Design review of a minibinder against a bacterial dienelactone hydrolase

Target sequence: MATVILFHSVRGLRSLERGAAERLSAAGHTVVTPDLYEGRVAGSADAGFALRDEIGWRSLCKRAERAVADLPASAVLGGFSMGAAVAASLWAKRPEAAGVLFLHSIAEIPANARSDVPVEVHLADPDVYEPTDEVAAWSAAAGETPIALEVFTYPGAGHLYTDPTRPDFDAEAARLTWSRVEHFLAAL

Starting binder, 64 residues: SEIEKLIESYRKRIEKIPDPKRRKRYMKVLNKLEEASKKVDGDPEAIRKTLHKIRRVMRLLFSQ

The two are predicted to dock like this:
């Protein structure tokens, strides 16, 4: 059993994040899905960028800090795309996190990451939002850190392939992603 | 150079943004990063730090 915080994509807190939380809770975990947009959701990536920019990145990170404040120091930090960057923004101040879960995006690894902390990454391949050269550079930098990293790629899947409301949804890739995430959390 | 290749790669991605206001805003950020990068000498560590900063800033802007 783990306590997991999952931050939403740039589109806000939607059925994607809630469905993930329902799945992982059914597996016996405590899952928190903060609403960093305070009830607002976007129907497109462009509308999502507009909401993010209206709120401001520093404000979003402060909302995330407040959302995590009452969780155990060992809470797993995770998120979907933009939410992965939000989770990463907390990581340096939470070195006791039991694991880190990046869905649909790579994100910053802090210099003080705990030795052998489990980190699992799930990426579409190819993905215009995660260019191959950026993932390669990130992976090289991650190899110089003491983290215990595993990266899964899903050929032919789209950027938000776990989101059943999107055209780039890939049911097989999504099923395999959640199976691997459940295994990751069970092994913590 | 490696820095110039990275900046050009992002410039091409920005040019494909359909929203003119977001395209203009992102281009302004990239141009500032490009200007700052011209002060970097051939020191490999300085180059690595500059590449990391460019990626970090631009990835945040493009993050879905």
């Amino acid at each position: 059993m783990a306590t997991v915080i999952l931050f939403h994509s740039v589109r806000g807190l939607r059925s994607l994040e809630r469905g993930a939380a329902e799945r992982l809770s059914a597996a016996g975990h405590t899952v928190v899905t903060p609403d960093l947009y305070e009830g607002r959701v976007a129907g497109s990536a462009d509308a999502g960028f507009a909401l993010r920019d209206e709120i401001g990145w520093r404000s979003l990170c402060k909302r995330a800090e407040r959302a995590v404040a009452d969780l155990p120091a060992s809470a797993v930090l995770g998120g979907f795309s933009m939410g992965a960057a939000v989770a990463a923004s907390l990581w340096a101040k939470r070195p006791e996190a039991a694991g880190v879960l990046f869905l649909h995006s790579i994100a910053e690894i802090p210099a003080n990451a705990r030795s052998d902390v489990p980190v699992e990454v799930h990426l579409a391949d190819p993905d215009v939002y995660e260019p191959t050269d950026e993932v390669a550079a990130w992976s090289a930098a991650a190899g110089e850190t003491p983290i215990a990293l595993e990266v899964f790629t899903y050929p032919g899947a789209g950027h938000l392939y776990t989101d059943p409301t999107r055209p780039d949804f890939d049911a097989e890739a999504a099923r395999l992603t959640w199976s691997r995430v459940e295994h990751f959390l069970a092994a913590l | 150079s490696e820095i110039e290749k990275l900046i050009e790669s992002y410039r091409k991605r920005i040019e494909k943004i359909p929203d003119p206001k977001r395209r203009k805003r992102y281009m302004k950020v990239l141009n500032k990063l490009e200007e700052a990068s011209k002060k970097v000498d051939g020191d490999p560590e300085a180059i690595r730090k500059t590449l990391h900063k460019i990626r970090r800033v631009m990835r945040l802007l493009f993050s879905q």

The site on the hydrolase combined a nonpolar patch around Trp57, Met82 and Ala85 with acidic residues, including Asp46, Asp53, Glu108 and Glu134. The binder's first helix met target Pro131 and Glu134, and its second faced the target helix carrying Asp46, Phe49, Arg52 and Asp53. Its third helix crossed target Glu108, Ile106 and Trp57, ending in a short tail beside target Val10, Ser81 and Tyr129. All structures and binding effects described here were computed, and none was measured.

Round 1. According to the model, phenylalanine in place of Leu60, in the binder's third helix, likely diminished binding. Leucine had rested against target Trp57 while its backbone hydrogen-bonded to target Arg52. Phenylalanine kept the Trp57 contact but lost the hydrogen bond, and binder Arg13 lost its salt bridge to target Glu134. The rigid ring may have fitted less comfortably. The starting design remained the incumbent, the best design so far.

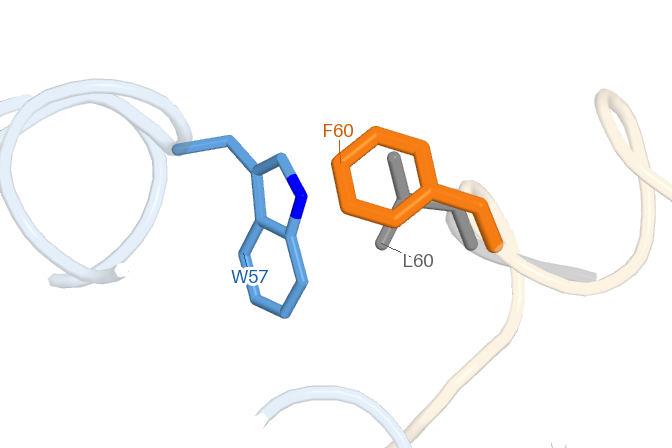
Phenylalanine in place of Leu60 beside target Trp57, with the old side chain gray, the new one orange and the target residue blue. Each close-up shows one of several predicted models, with close polar atoms joined by dashes; the text counts only contacts that most of the models share.

Round 2. Given valine in place of Arg22, in the second helix, the variant was expected to fall short of the incumbent in binding. Arginine had formed a salt bridge with target Asp46 and lain against target Phe49. Valine held no lasting contact, presumably because it lacked both the charge and the reach.

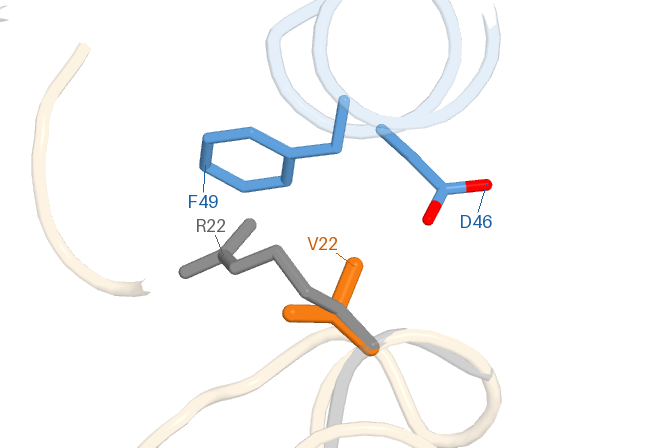
Valine in place of Arg22 near target Asp46 and Phe49, with the old binder superimposed on the new pose.

Round 3. Relative to the incumbent, a design with phenylalanine in place of Arg59 was predicted to bind worse. This third-helix arginine had paired with target Glu130 and Glu134 and hydrogen-bonded to target Ser105 and the Ile106 backbone. Phenylalanine offered only packing against Ile106 and Glu130, probably a poor exchange among so many polar partners.

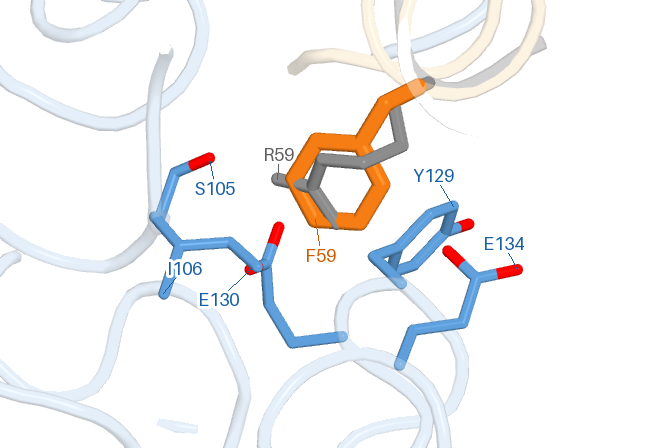
Phenylalanine in place of Arg59 among target Ser105, Ile106, Tyr129, Glu130 and Glu134.

Round 4. Carrying glutamate in place of Arg13 and lysine in place of Arg59, the modelled complex appeared less stable than the incumbent. In the first helix, Glu13 gave up arginine's contacts with target Val128, Pro131 and Glu134 and brought negative charge toward an acidic surface. Lys59 still reached target Ser105, Ile106 and Glu130, but lost the Ile106 backbone hydrogen bond and the Glu134 salt bridge. Either mutation could have been responsible.

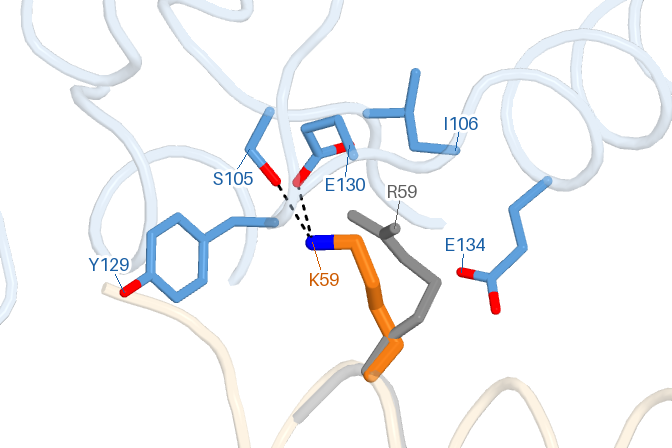
Lysine in place of Arg59 among target Ser105, Ile106, Tyr129, Glu130 and Glu134.

Round 5. The model indicated that alanine in place of Arg56, in the third helix, likely enhanced binding. Both side chains only grazed target Glu108, so their own contacts did not explain the gain. Elsewhere, binder Arg55 formed a salt bridge with target Glu134 as binder Arg13 lost its own. Removing a long, charged neighbor may have let Arg55 settle differently. Ala56 was carried forward in the new incumbent.

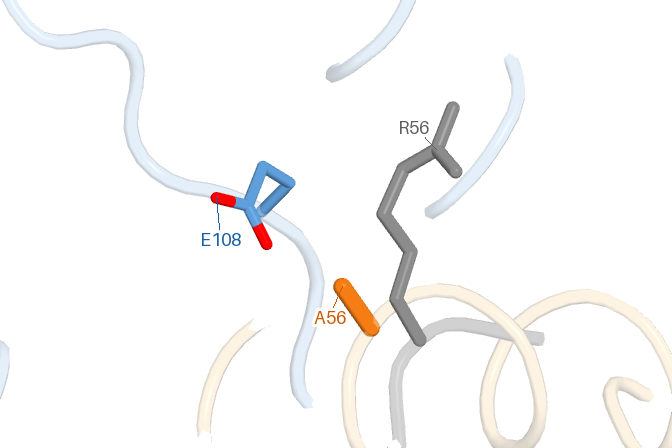
Alanine in place of Arg56 beside target Glu108.

Round 6. With glutamine in place of Arg22, the variant was expected to bind less well than the incumbent. Glutamine preserved the packing against target Phe49 but not the salt bridge to target Asp46, and binder Arg55 lost its hold on target Glu134 and Ala137. Together with the valine result, this suggested that position 22 needed positive charge as well as length.

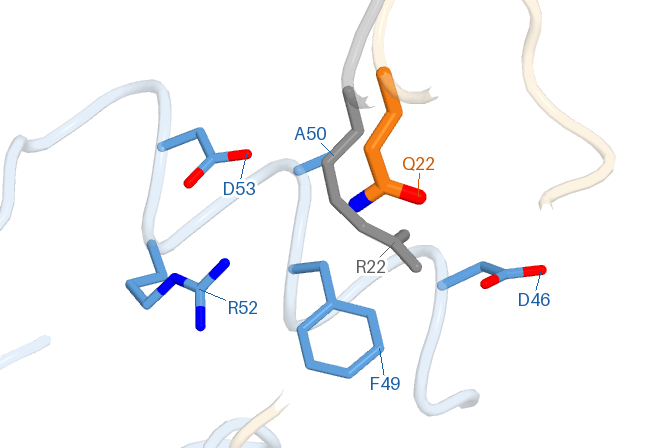
Glutamine in place of Arg22 near target Asp46, Phe49 and Asp53.

Round 7. Compared with the incumbent, a design with asparagine in place of His52 and tryptophan in place of Leu60 was predicted to bind far worse. Asparagine lost the hydrogen bond that histidine had made from the third helix to target Glu108. Tryptophan packed broadly against the target's Arg52, Trp57, Leu60, Met82 and Ala85, while binder Arg55 parted from target Glu134 and Ala137. The added packing did not rescue the pair, whose separate effects remained unknown.

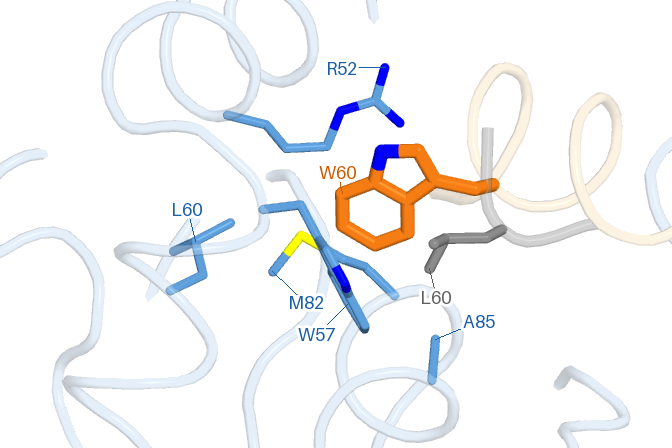
Tryptophan in place of binder Leu60 among the target's Arg52, Trp57, Leu60, Met82 and Ala85.

Round 8. With histidine in place of Phe62, at the end of the third helix, the computed complex looked less stable than the incumbent. Either ring merely brushed target Phe49, leaving no clear local explanation. Farther away, binder Arg55 lost its salt bridge to target Glu134, and binder Arg59 exchanged the incumbent's bridge to target Glu108 for hydrogen bonds to target Ser105 and Ile106.

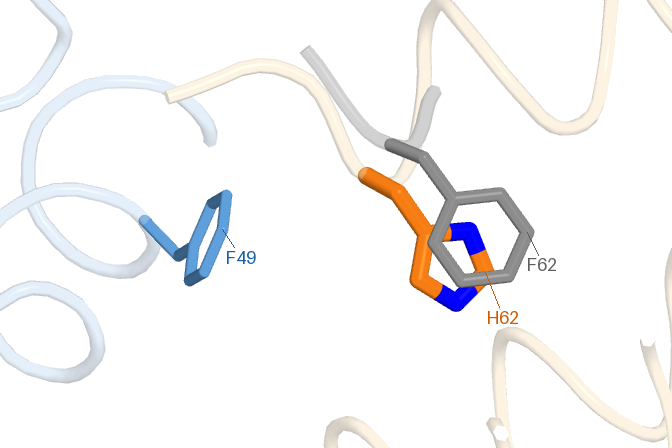
Histidine in place of Phe62 beside target Phe49.

Round 9. By the model's account, asparagine in place of Phe62 likely weakened binding. It made only glancing contact with target Phe49, Arg52 and Tyr129, and binder Arg13 again replaced Arg55 at target Glu134. Since both more polar replacements fared worse, phenylalanine may have helped hold the binder's own shape, although the interface contacts could not establish that.

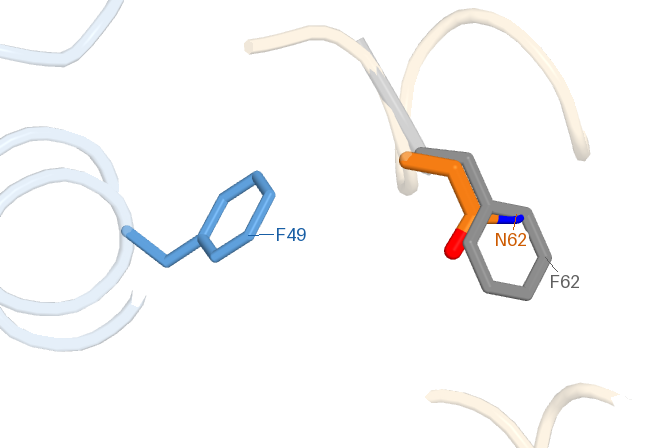
Asparagine in place of Phe62 beside target Phe49.

Round 10. Given threonine in place of Leu61 and methionine in place of Ser63, the variant was expected to fall far short of the incumbent in binding. Threonine preserved the backbone hydrogen bond to target Arg52. In the tail, where serine had made only faint contact, methionine pressed against target Trp57, Met82 and Ala85, but binder Arg55 and Arg59 lost their respective bridges to target Glu134 and Glu108. Methionine's bulk or threonine's poorer fit to a helix could have been the cause.

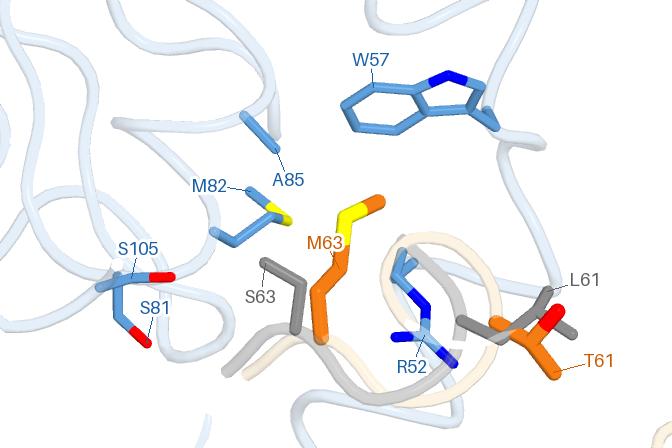
Methionine in place of Ser63 and threonine in place of Leu61 near target Arg52, Trp57, Met82 and Ala85.

Round 11. Against the incumbent, a design with asparagine in place of His52 and phenylalanine in place of Ser63 was predicted to bind worse. Position 52 again lost its hydrogen bond to target Glu108. Phenylalanine lay against target Met82, Ala85 and Ser105, while binder Gln64 lost its packing with target Val10. The ring may have crowded the tail, but neither mutation was tested alone.

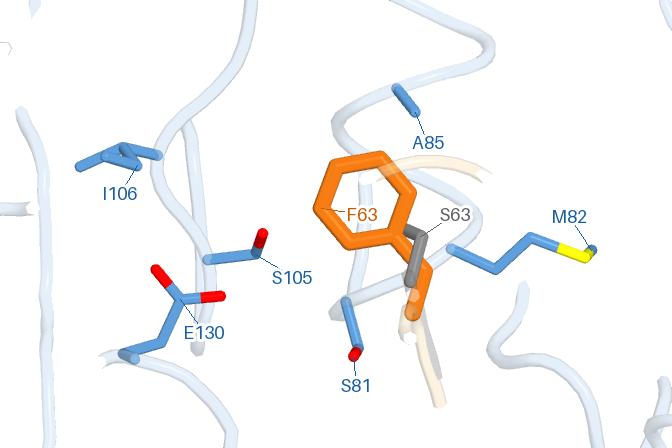
Phenylalanine in place of Ser63 near target Ser81, Met82, Ala85 and Ser105.

Round 12. Carrying tyrosine in place of Arg22 and lysine in place of Leu60, the modelled complex appeared far less stable than the incumbent. The binder could not be placed reliably, so its new contacts were unknown. Plausibly, it suffered from losing the charged partner of target Asp46, from putting a charge where leucine had met target Trp57, or from both.

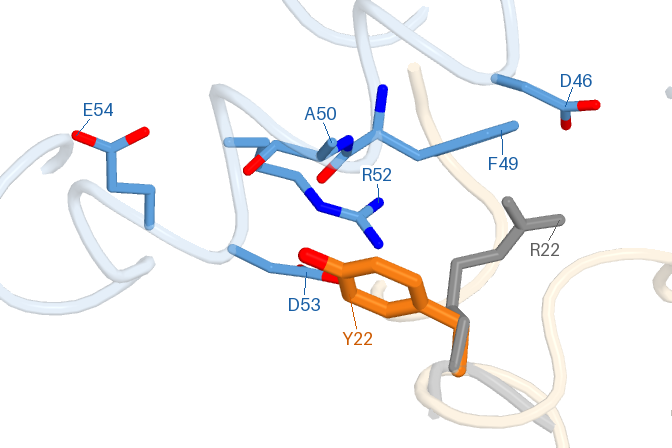
Tyrosine in place of Arg22 near target Asp46, Phe49 and Asp53, with the variant superimposed on the earlier design's pose.

Round 13. According to the model, lysine in place of Arg48, in the third helix, likely strengthened binding. Arginine had scarcely reached target Glu144, whereas lysine formed a salt bridge with it. Binder Ser63 also gained a hydrogen bond to the backbone of target Met82. With the charge unchanged, lysine's geometry probably suited this glutamate better. Lys48 joined Ala56 in the incumbent.

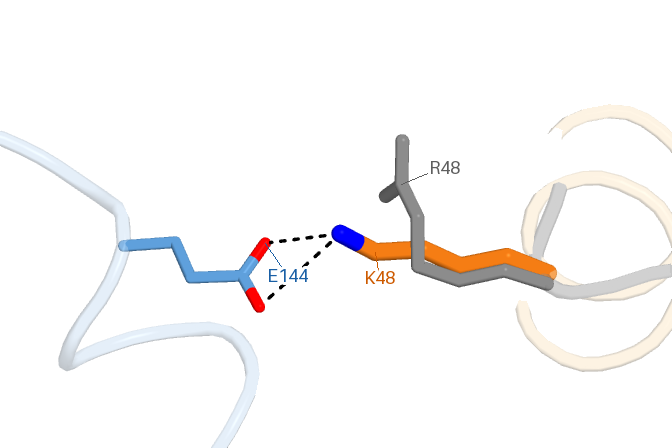
Lysine in place of Arg48 beside target Glu144.

Round 14. With lysine in place of Arg55, the variant was expected to trail the incumbent in binding by a wide margin. Arginine had paired with target Glu134 and rested against target Ala137. Lysine kept no stable contact, binder Tyr10 lost its packing against Glu134, and binder Lys48 lost its bridge to target Glu144. Arginine's longer reach and broad charged group may have braced this whole stretch of the interface.

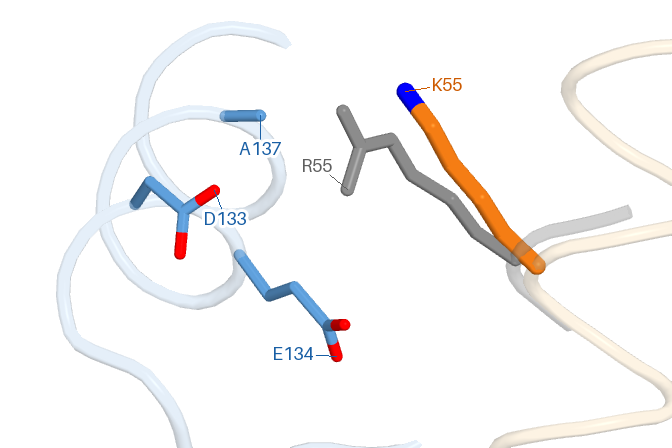
Lysine in place of Arg55 near target Asp133, Glu134 and Ala137.

Round 15. Relative to the incumbent, a design with alanine in place of both Ser63 and Gln64 was predicted to bind better. Ala63 gave up the hydrogen bond to target Met82. Ala64 shed contacts with target Ala45, Phe49 and His159, but kept its backbone hydrogen bonds to target Val10 and Ser81 and its packing against target Tyr129. Lost contacts did not explain the gain, though a smaller tail may have seated more easily. Both alanines were carried forward.

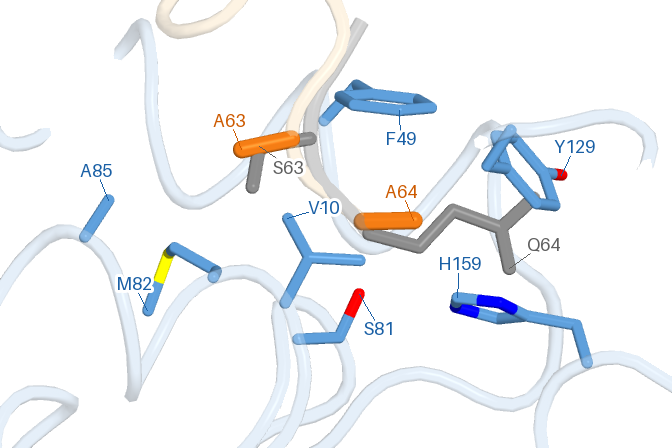
Alanine in place of Ser63 and Gln64 near target Val10, Ser81, Met82, Tyr129 and His159.

Round 16. Carrying serine in place of Ala63, the computed complex appeared about as stable as the incumbent. Both residues skimmed the same surface, including target Arg52, Met82 and Ala85, and serine did not recover its hydrogen bond. This reversal pointed to Ala64 as the source of the preceding gain. The incumbent kept Ala63.

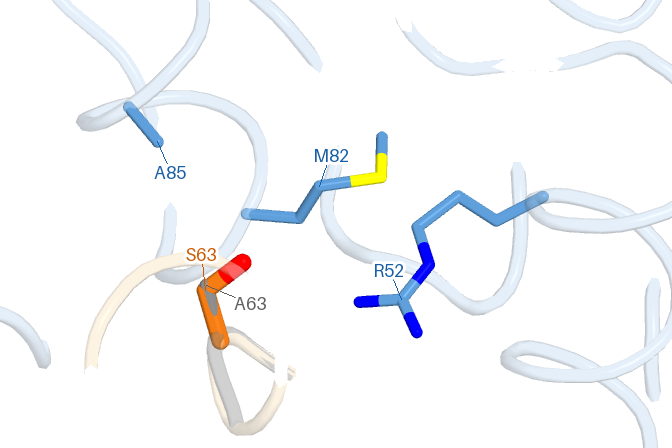
Serine in place of Ala63 near target Arg52, Met82 and Ala85.

The best design came from round 15 and differed from the start by Lys48, Ala56, Ala63 and Ala64. It was predicted to bind far better than the starting binder, with a confidently modelled interface.

Final sequence: SEIEKLIESYRKRIEKIPDPKRRKRYMKVLNKLEEASKKVDGDPEAIKKTLHKIRAVMRLLFAA

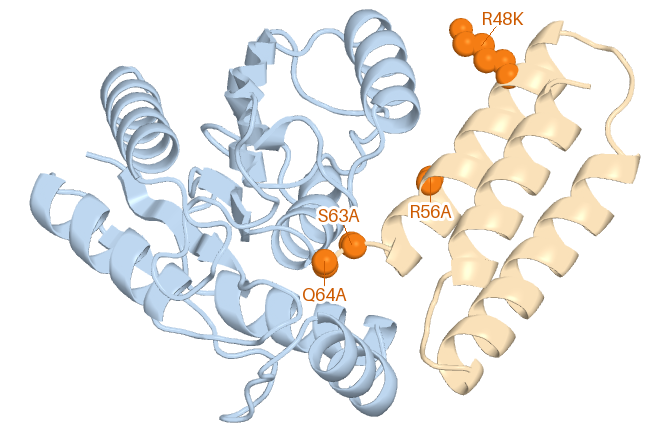
The final complex, with the target pale blue, the binder pale orange and the side chains that differ from the start as orange spheres.

Overall, the predictions favored well-placed positive side chains facing the target's acids: binder Arg22 at Asp46, Arg25 at Asp53, Lys48 at Glu144, Arg55 at Asp133 and Glu134, and Arg59 at Glu108. Lysine and arginine were not interchangeable, since position 48 preferred the former and position 55 strongly preferred the latter. Binder Tyr10, Tyr26 and His52 supplied hydrogen bonds to target Glu134, Arg52 and Glu108 respectively, though none was varied alone.

The predictions also favored leucine at binder position 60 against target Trp57, phenylalanine at 62, alanine at 56, and a small tail held by its backbone, with alanine or serine at 63 and alanine at 64. They argued against neutral replacements at 22 or 59, polar ones at 62 and aromatic ones at 60. Bulky residues at 63 also looked unpromising despite their added packing, although that caution rested only on paired mutations.